A phenylalanine set in a strand, with isoleucines and a leucine nearby, is the most distinctive residue of the binding site on thiamine biosynthesis protein ThiS from Candidatus Wallbacteria. The surrounding loops add another phenylalanine and both acidic and basic side chains.

Target sequence: MKFKLTLLLNDISHIQKMECVRPLGAPGEFELVMPENAAASGPEGRVTVAGLLAFLGIDPEKDVIFVIINKKITFADVELHDLDHVELLAAVDGG

The starting design is an 85-residue helical minibinder: SRRKRLALKVFKDYLEEEVRENGEIDYDIVKRSFERMRRGGITKKAIEKVLDELARENPNLTPDMIRKMKEILDEEYKDYPELNQ

Backbone model:
């Protein structure tokens, strides 16, 4: 299963080191290729936002203000599908 | 800050797209978005400015939709007077 990731987070160094994550050339943009079971959070092996965030080591309550799936603001229990565009915007420190 | 301005832009873009595609507003998403922005320190006045811009720029956003979103905003921020700037 493949996702396009746009990561506007404070620290992505641990994500950039993952073998399944490849930069796409533009800053903060990556392709994630994962086994479907790696991010599964349901009994049917469905991939959810919560499962993806856990796989990436991202806390949705501390690290992000918005999760955007295909231009829609969304939340942790939403199912993800192949080729979805996932954007994560940092919640921390408004300056 | 840059993070706050980006969050406001993301919220504005989301609403423009929803109205354009669906002609409707999901007010639960609006409420939860305001809560997330409040927790991030974004002021009520910054969000009001975005709602006013949306109203001016998007004729498909009716006055009733804007009024409803402003009511939700007032409720979410009522206990946080330090964010009314």
């Amino acid at each position: 299963m493949k996702f396009k990731l746009t990561l506007l987070l404070n620290d992505i160094s641990h994500i950039q080191k993952m073998e399944c994550v490849r930069p796409l050339g533009a800053p903060g943009e990556f392709e994630l290729v994962m086994p479907e079971n790696a991010a599964a959070s349901g009994p049917e092996g469905r991939v959810t936002v919560a499962g993806l965030l856990a796989f990436l080591g991202i806390d949705p309550e501390k690290d992000v203000i918005f999760v955007i799936i295909n231009k829609k603001i969304t939340f942790a229990d939403v199912e993800l599908h192949d080729l979805d565009h996932v954007e994560l915007l940092a919640a921390v420190d408004g300056g | 800050s840059r993070r706050k301005r980006l969050a406001l832009k993301v919220f504005k873009d989301y609403l423009e797209e929803e109205v354009r595609e669906n002609g409707e507003i999901d007010y639960d998403i609006v409420k939860r978005s305001f809560e997330r922005m409040r927790r991030g320190g974004i002021t009520k006045k910054a969000i009001e400015k975005v709602l006013d811009e949306l109203a001016r720029e998007n004729p498909n956003l009716t006055p009733d939709m804007i009024r409803k979103m402003k009511e939700i905003l007032d409720e979410e921020y009522k206990d946080y007077p330090e964010l009314n700037q």

Its first two helices cover the target's Phe66, Ile73, Phe75 and Leu89, and form salt bridges with the target's Glu61 and Lys72. Each variant is made from, and compared with, the working design, meaning the best one so far. All structures and binding effects here are computed estimates that await experimental confirmation.

## Variant 1: R39M

The predicted effect of R39M on binding is neutral. Arg39, on binder helix 2, forms a salt bridge with the target's Glu61, whereas the uncharged methionine only grazes that residue. The salt bridge therefore seems to contribute little, as is common for charge pairs exposed to water. The working design keeps Arg39.

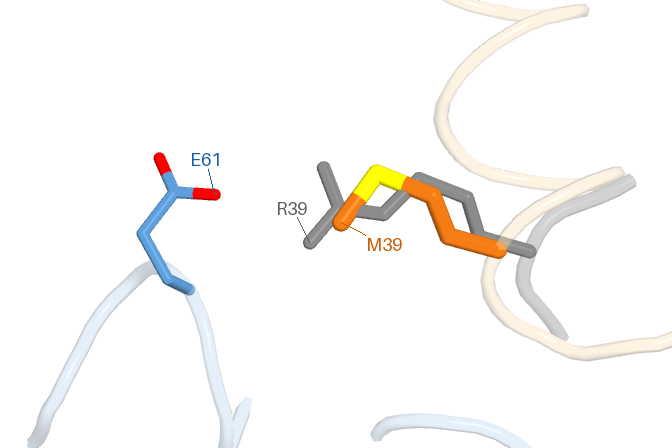
R39M is shown beside the target's Glu61, with the old side chain in gray, the new one in orange and the target in blue. The close-ups each come from a single predicted structure, whose polar contacts are dashed; the discussion ignores those that don't recur across predictions.

## Variant 2: R32L

The R32L variant is predicted to bind the target far better. Both side chains lie against the target's Phe75 from helix 2, and the binder's Arg36 now meets that ring too. Leucine probably offers the ring a better nonpolar partner, and removing a nearby positive charge may help Arg36 settle. This variant becomes the working design.

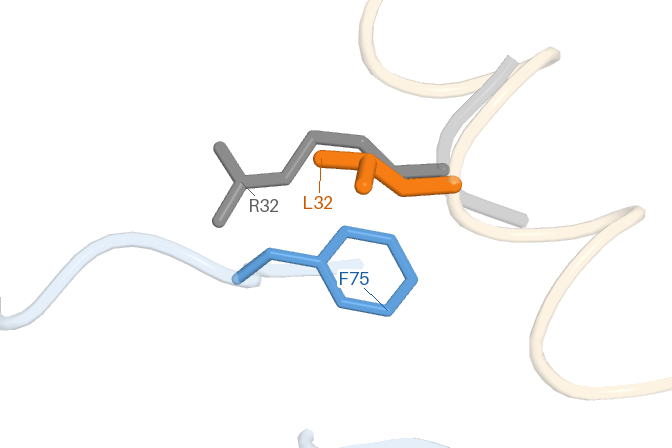
R32L is shown with the target's Phe75.

## Variant 3: L32E, R36W, M37R, R39Y

With L32E, R36W, M37R and R39Y together, modelled binding is much weaker than that of the working design. The original helix 2 residues cover the target's Phe66 and Phe75 and make polar bonds around its Glu61. The variant cannot be placed reliably, so its contacts are unknown. New charges beside the rings and the loss of Arg36 are plausible causes, though none is isolated. The substitutions are dropped.

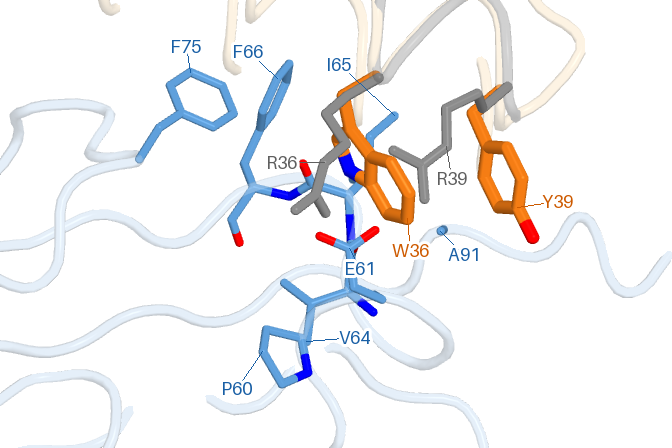
R36W and R39Y are overlaid on the earlier design's pose, near the target's Pro60, Glu61, Val64 and Phe75.

## Variant 4: Y80H

Y80H has a neutral effect on computed binding. Position 80 lies in a binder loop, where neither tyrosine nor histidine keeps contact with the target. Elsewhere, the binder's Arg39 loses its hydrogen bond to the backbone of the target's Glu61 at no evident cost. Tyr80 stays.

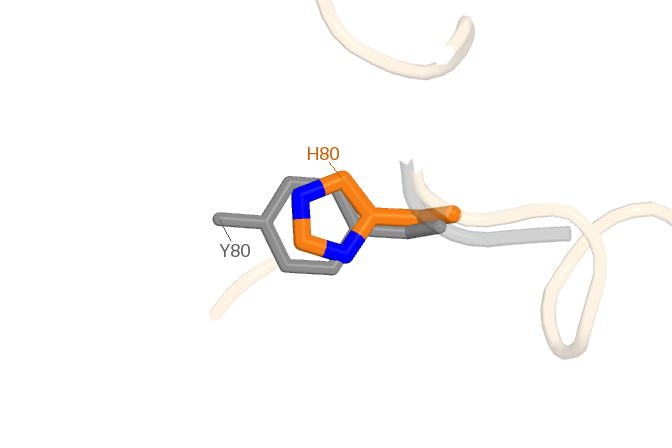
Y80H is shown with no target residue close enough to draw.

## Variant 5: G40A

The G40A variant is expected to bind about as well as the working design. Gly40, on binder helix 2, has no lasting target contact, while the alanine methyl group reaches the target's Ile65. The binder's Arg3 also gains the target's Asp93, and its Val10 loses the target's Leu89. These small changes may offset one another, and the substitution is not adopted.

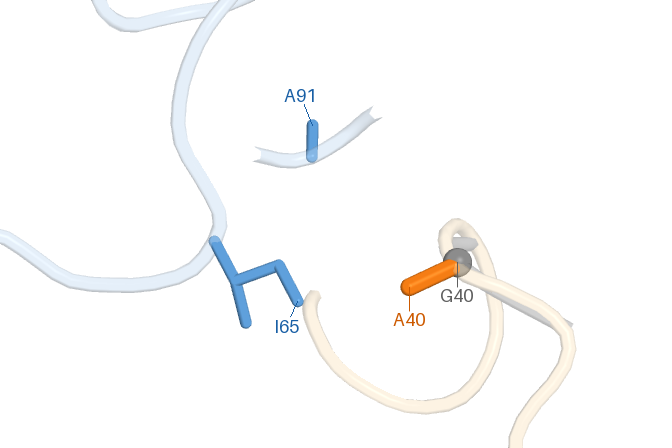
G40A is shown with the target's Ile65 and Ala91.

## Variant 6: S33R

For S33R, predicted binding is far weaker than for the working design. The small Ser33 of binder helix 2 sits directly against the target's Phe66, and with arginine no dependable model of the complex emerges. A long, charged side chain probably cannot fit where the helix approaches the ring so closely. Ser33 is retained.

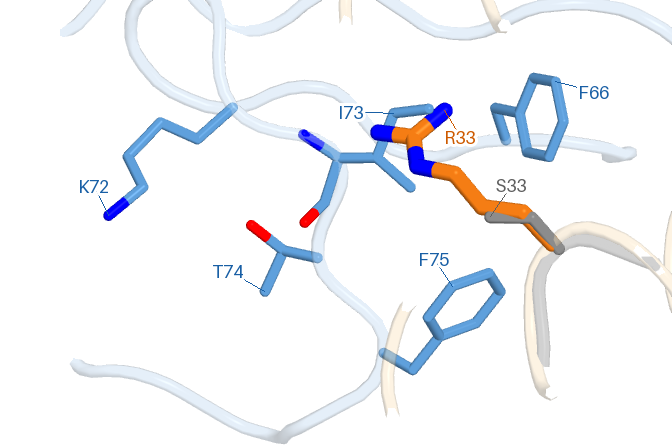
S33R is overlaid on the earlier design's pose, near the target's Phe66, Ile73 and Phe75.

## Variant 7: K4N, A7I, I29M, I42W

The combined effect of K4N, A7I, I29M and I42W on predicted binding is strongly negative. In the working design, Ile29 rests on the target's Ile73 and Phe75, Ala7 and Ile42 skim its Ile65, and Lys4 makes no stable contact. The variant's position on the target is uncertain. Added bulk at binder positions 7 and 42 could crowd the interface, but the individual effects cannot be separated. None is kept.

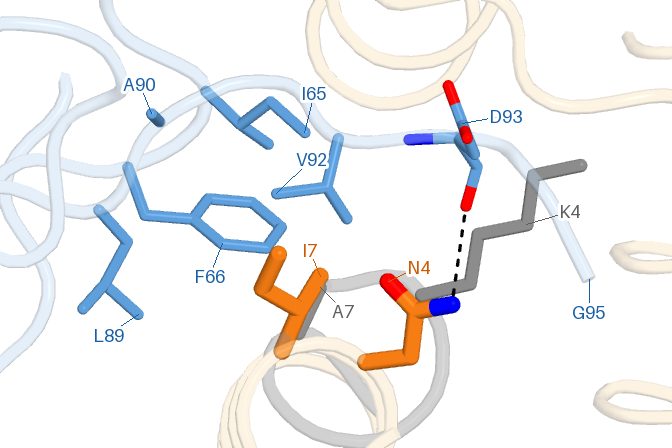
A7I and K4N are shown with target residues including Ile65, Phe66, Leu89 and Val92.

## Variant 8: V10M

The V10M variant is predicted to bind the target worse. Val10, on binder helix 1, fits against the target's Phe66, Ile68 and Leu89. Methionine keeps the latter two but loses Phe66, suggesting that a compact, branched side chain suits this hydrophobic patch better than a long, flexible one. Val10 remains.

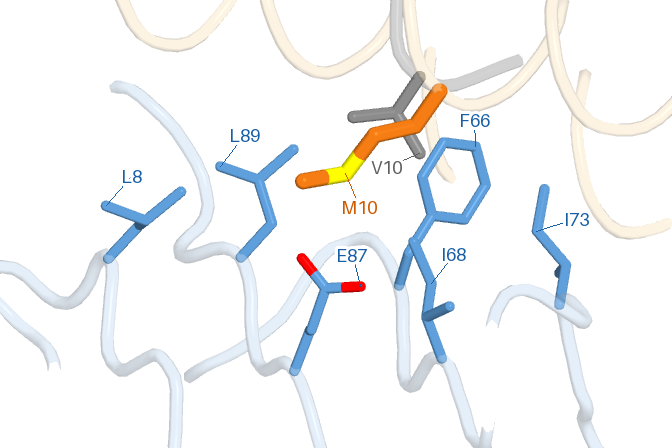
V10M is shown with target residues including Phe66, Ile68, Ile73 and Leu89.

## Variant 9: Y14W, E18R, L32I, R39E

With Y14W, E18R, L32I and R39E, the binder is modelled to bind much less strongly, and no trustworthy arrangement is found. In the working design, Tyr14 and Glu18 lie by the target's Lys72, Leu32 by its Phe75 and Arg39 by its Glu61. Both charge reversals would bring like charges together, which may contribute to the loss. The working design is unchanged.

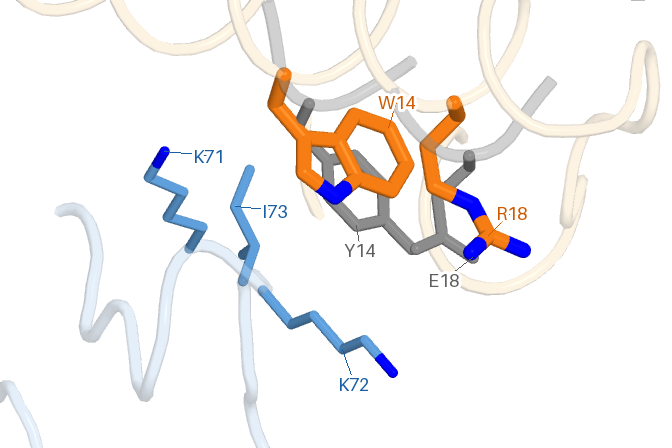
Y14W and E18R are shown with the target's Lys71, Lys72 and Ile73.

## Variant 10: R36E

The computed effect of R36E on binding is strongly negative. The binder's Arg36 donates hydrogen bonds to the target backbone at Pro60 and Val64, pairs with Glu61 and leans on Phe75. Glutamate touches the target's Ile65 and Phe75 but makes none of the polar bonds. It cannot donate to backbone carbonyls and probably repels Glu61, so the loss is chemically reasonable. Arg36 is kept.

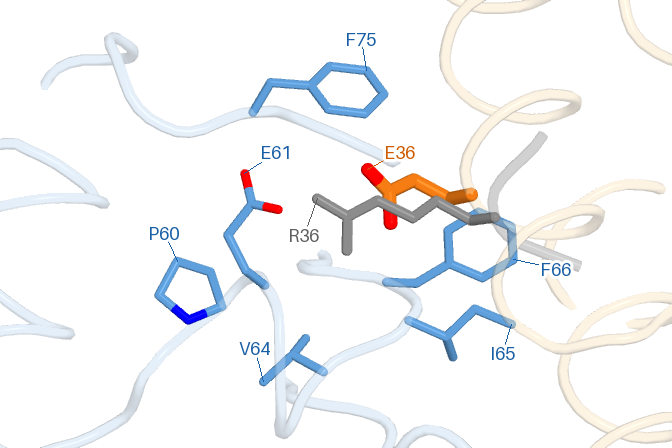
R36E is shown with target residues including Pro60, Glu61, Val64 and Phe75.

## Variant 11: F11Y, Y14W, E18I, L32Y

The variant carrying F11Y, Y14W, E18I and L32Y is expected to bind worse. Binder positions 11 and 32 still meet the target's Phe66 and Phe75, respectively, while Trp14 trades the target's Lys72 for Phe75 and Ile18 holds no contact. The binder's Arg3 and Ala7 gain contacts as its Val10, Ile29 and Ser33 lose some, suggesting that the larger rings shift the helices. The set is discarded.

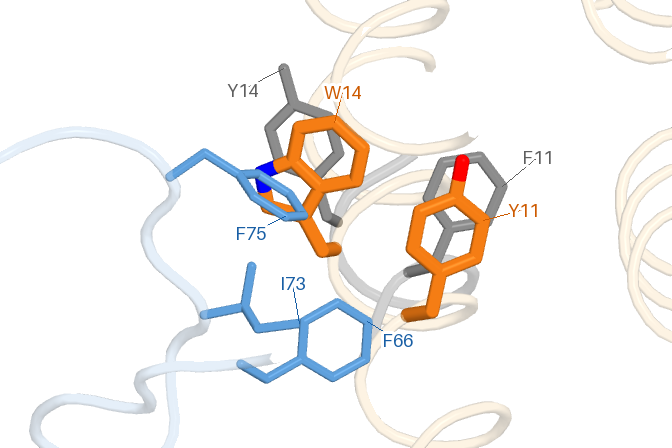
Y14W and F11Y are shown near the target's Phe66, Ile73 and Phe75, with the old binder overlaid on the new pose.

## Variant 12: G40F, I42V, A46S, N60D

With G40F, I42V, A46S and N60D, predicted binding is stronger than that of the working design. The new Phe40 reaches the target's Ile65 and Ala91, while Val42 and Asp60 in binder loops and Ser46 in helix 3 make no persistent contact. On helix 1, Arg2 and Arg3 gain the target's Leu9, and Arg3 exchanges a hydrogen bond to the target's Asn10 for a salt bridge with Asp11. No single substitution can be credited, and all four are carried forward.

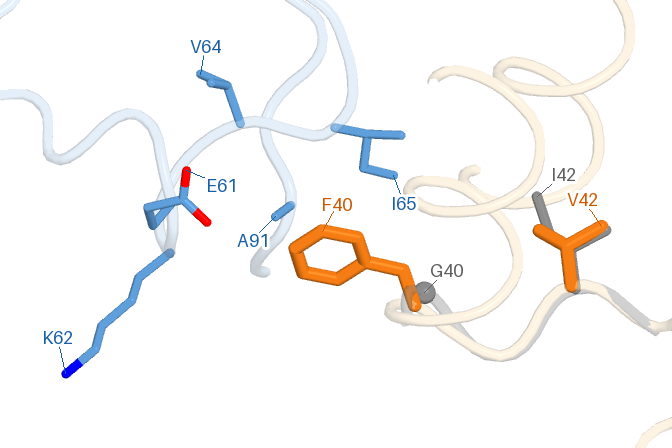
G40F and I42V are shown with target residues including Val64, Ile65 and Ala91.

## Variant 13: Y14F

The modelled effect of Y14F on binding is neutral. From binder helix 1, either ring lies against the target's Lys72 and Ile73, so the tyrosine hydroxyl appears dispensable. The working design keeps Tyr14.

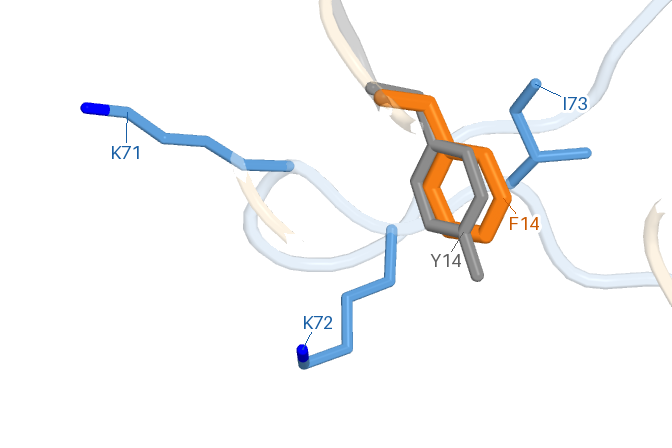
Y14F is shown with the target's Lys71, Lys72 and Ile73.

## Variant 14: F40A

The F40A variant is predicted to bind the target better. Alanine keeps the contact with the target's Ile65 but gives up Ala91, and the binder's Arg36 loses a hydrogen bond to the Ile65 backbone. These contacts do not explain the gain. Since alanine was no better than glycine in variant 5, its value may depend on the other substitutions from variant 12. Ala40 enters the working design.

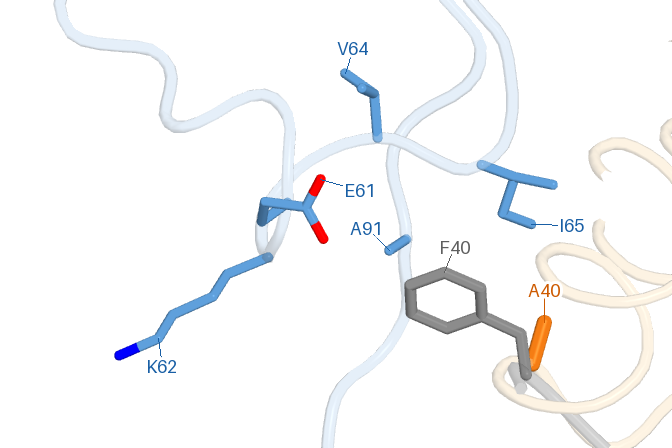
F40A is shown with target residues including Glu61, Ile65 and Ala91.

## Variant 15: A7V

For A7V, computed binding is far weaker than for the working design. Ala7 on binder helix 1 touches the target's Ile65, and valine adds Phe66 and Leu89. However, the binder's Arg3 loses its salt bridge with the target's Asp11 and its contacts with Leu9 and Ile65. The extra bulk probably wedges the helix out of position, costing more than the new contacts return. Ala7 stays.

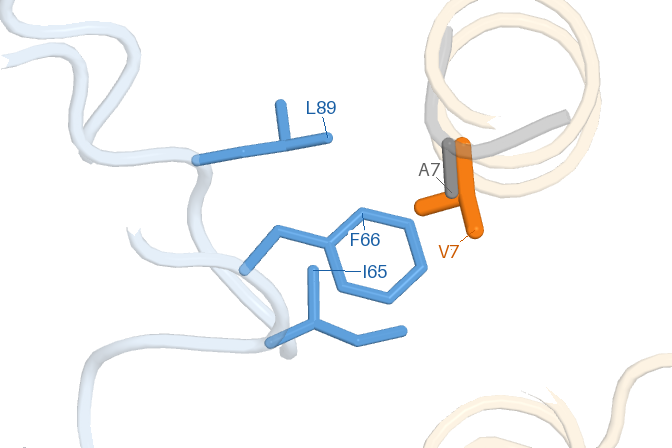
A7V is shown with the target's Ile65, Phe66 and Leu89.

## Variant 16: R3Y

R3Y has a negative effect on predicted binding. The binder's Arg3 runs along the target's Leu9, Ile65 and Ala90 to Val92, pairing with Asp11 and hydrogen bonding to the Ala90 backbone. Tyrosine instead meets the target's Leu8, Leu89 and Ala90 and bonds to Asn10. The neutral ring apparently cannot replace arginine's reach and charge, and the binder's Leu6 also loses contacts. Arg3 is retained.

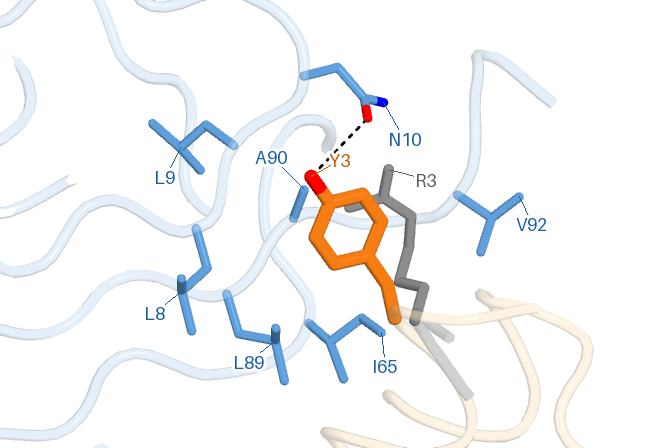
R3Y is shown with target residues including Leu8, Leu9, Asn10, Leu89 and Ala90.

## Variant 17: R39K

The R39K variant is expected to bind about the same. The binder's Arg39 bonds to both the side chain and backbone of the target's Glu61, whereas lysine forms no lasting contact. As with R39M, these bonds appear to add little. The substitution is not adopted.

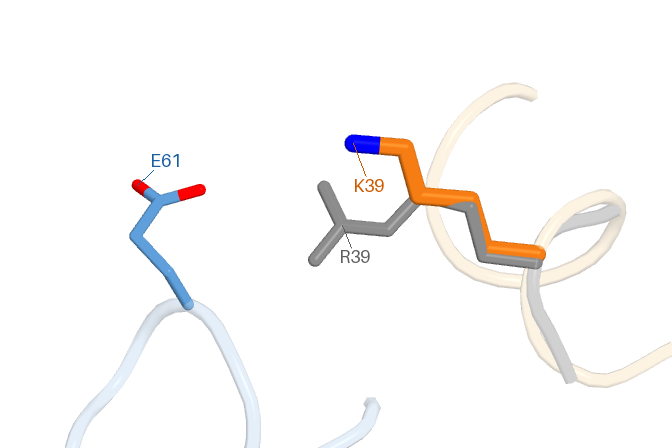
R39K is shown with the target's Glu61.

## Variant 18: L6F, A7P, R36E, R39F

With L6F, A7P, R36E and R39F, modelled binding is much weaker. Binder position 6 loses the target's Leu9, position 7 moves from Ile65 to Leu89, and positions 36 and 39 lose their polar bonds around Glu61. The binder's Arg3 also parts from the target's Asp11. R36E was damaging alone, and proline may distort helix 1, but their shares here are unknown. All four are dropped.

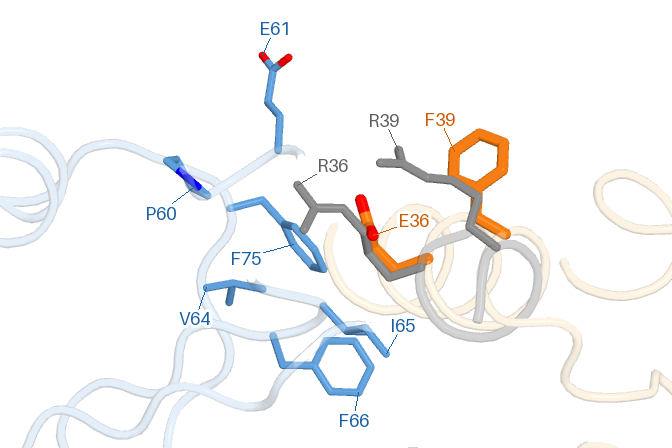
R36E and R39F are shown with target residues including Pro60, Glu61, Val64 and Phe75.

## Variant 19: R2I, L6E, L32V, R39A

The joint effect of R2I, L6E, L32V and R39A on predicted binding is strongly negative. The binder's Ile2 and Ala39 lose hold of the target, while Val32 still meets its Phe75. Glu6 keeps the target's Leu89 but loses Leu8 and Leu9, and the binder's Arg3 loses its salt bridge. Placing a charge among leucines is a likely, though unisolated, cause. The working design stands.

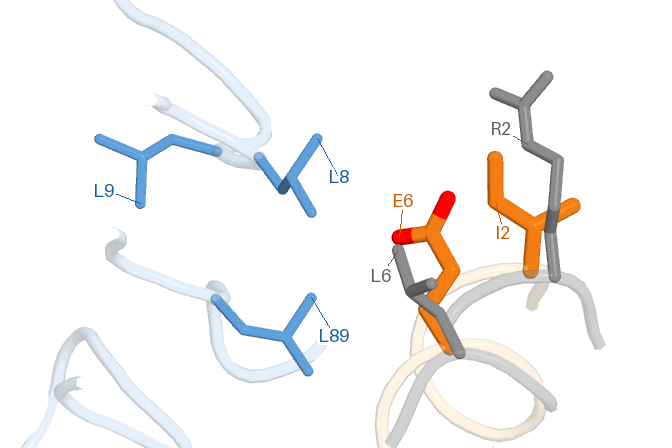
L6E and R2I are shown with the target's Leu8, Leu9 and Leu89.

## Final design and target preferences

The best design overall is variant 14: SRRKRLALKVFKDYLEEEVRENGEIDYDIVKLSFERMRRAGVTKKSIEKVLDELARENPDLTPDMIRKMKEILDEEYKDYPELNQ

It carries R32L, G40A, I42V, A46S and N60D. It is predicted to bind far better than the starting design, and its interface is modelled with confidence.

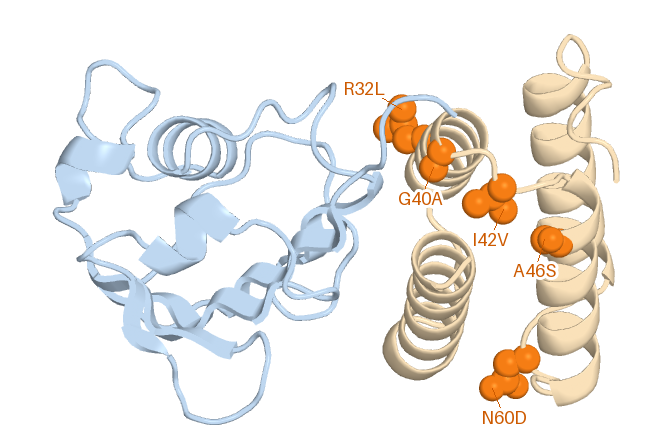
The final complex is shown with the target in pale blue, the binder in pale orange and the side chains that differ from the start as orange spheres.

The predictions favor close nonpolar packing flanked by arginines that engage both an acidic side chain and the target backbone. The binder's Arg36 fills this role at the target's Glu61, Pro60 and Val64, and its Arg3 at the target's Asp11 and Ala90. Leucine is preferred to arginine at binder position 32, against the target's Phe75, and valine to methionine at position 10, against its Phe66. The binder's Leu6, Ile29 and Met37 complete the hydrophobic face, although none was varied alone. Tyrosine and phenylalanine serve equally at binder position 14, and position 39 tolerates losing its salt bridge.

Where the helices approach the target's Ile65 and Phe66, the predictions favor small binder residues: Ala7, Ser33 and, in the final background, Ala40. They disfavor added bulk at positions 7 and 33, a negative charge at position 36 and, less certainly, any new charge facing the hydrophobic patch.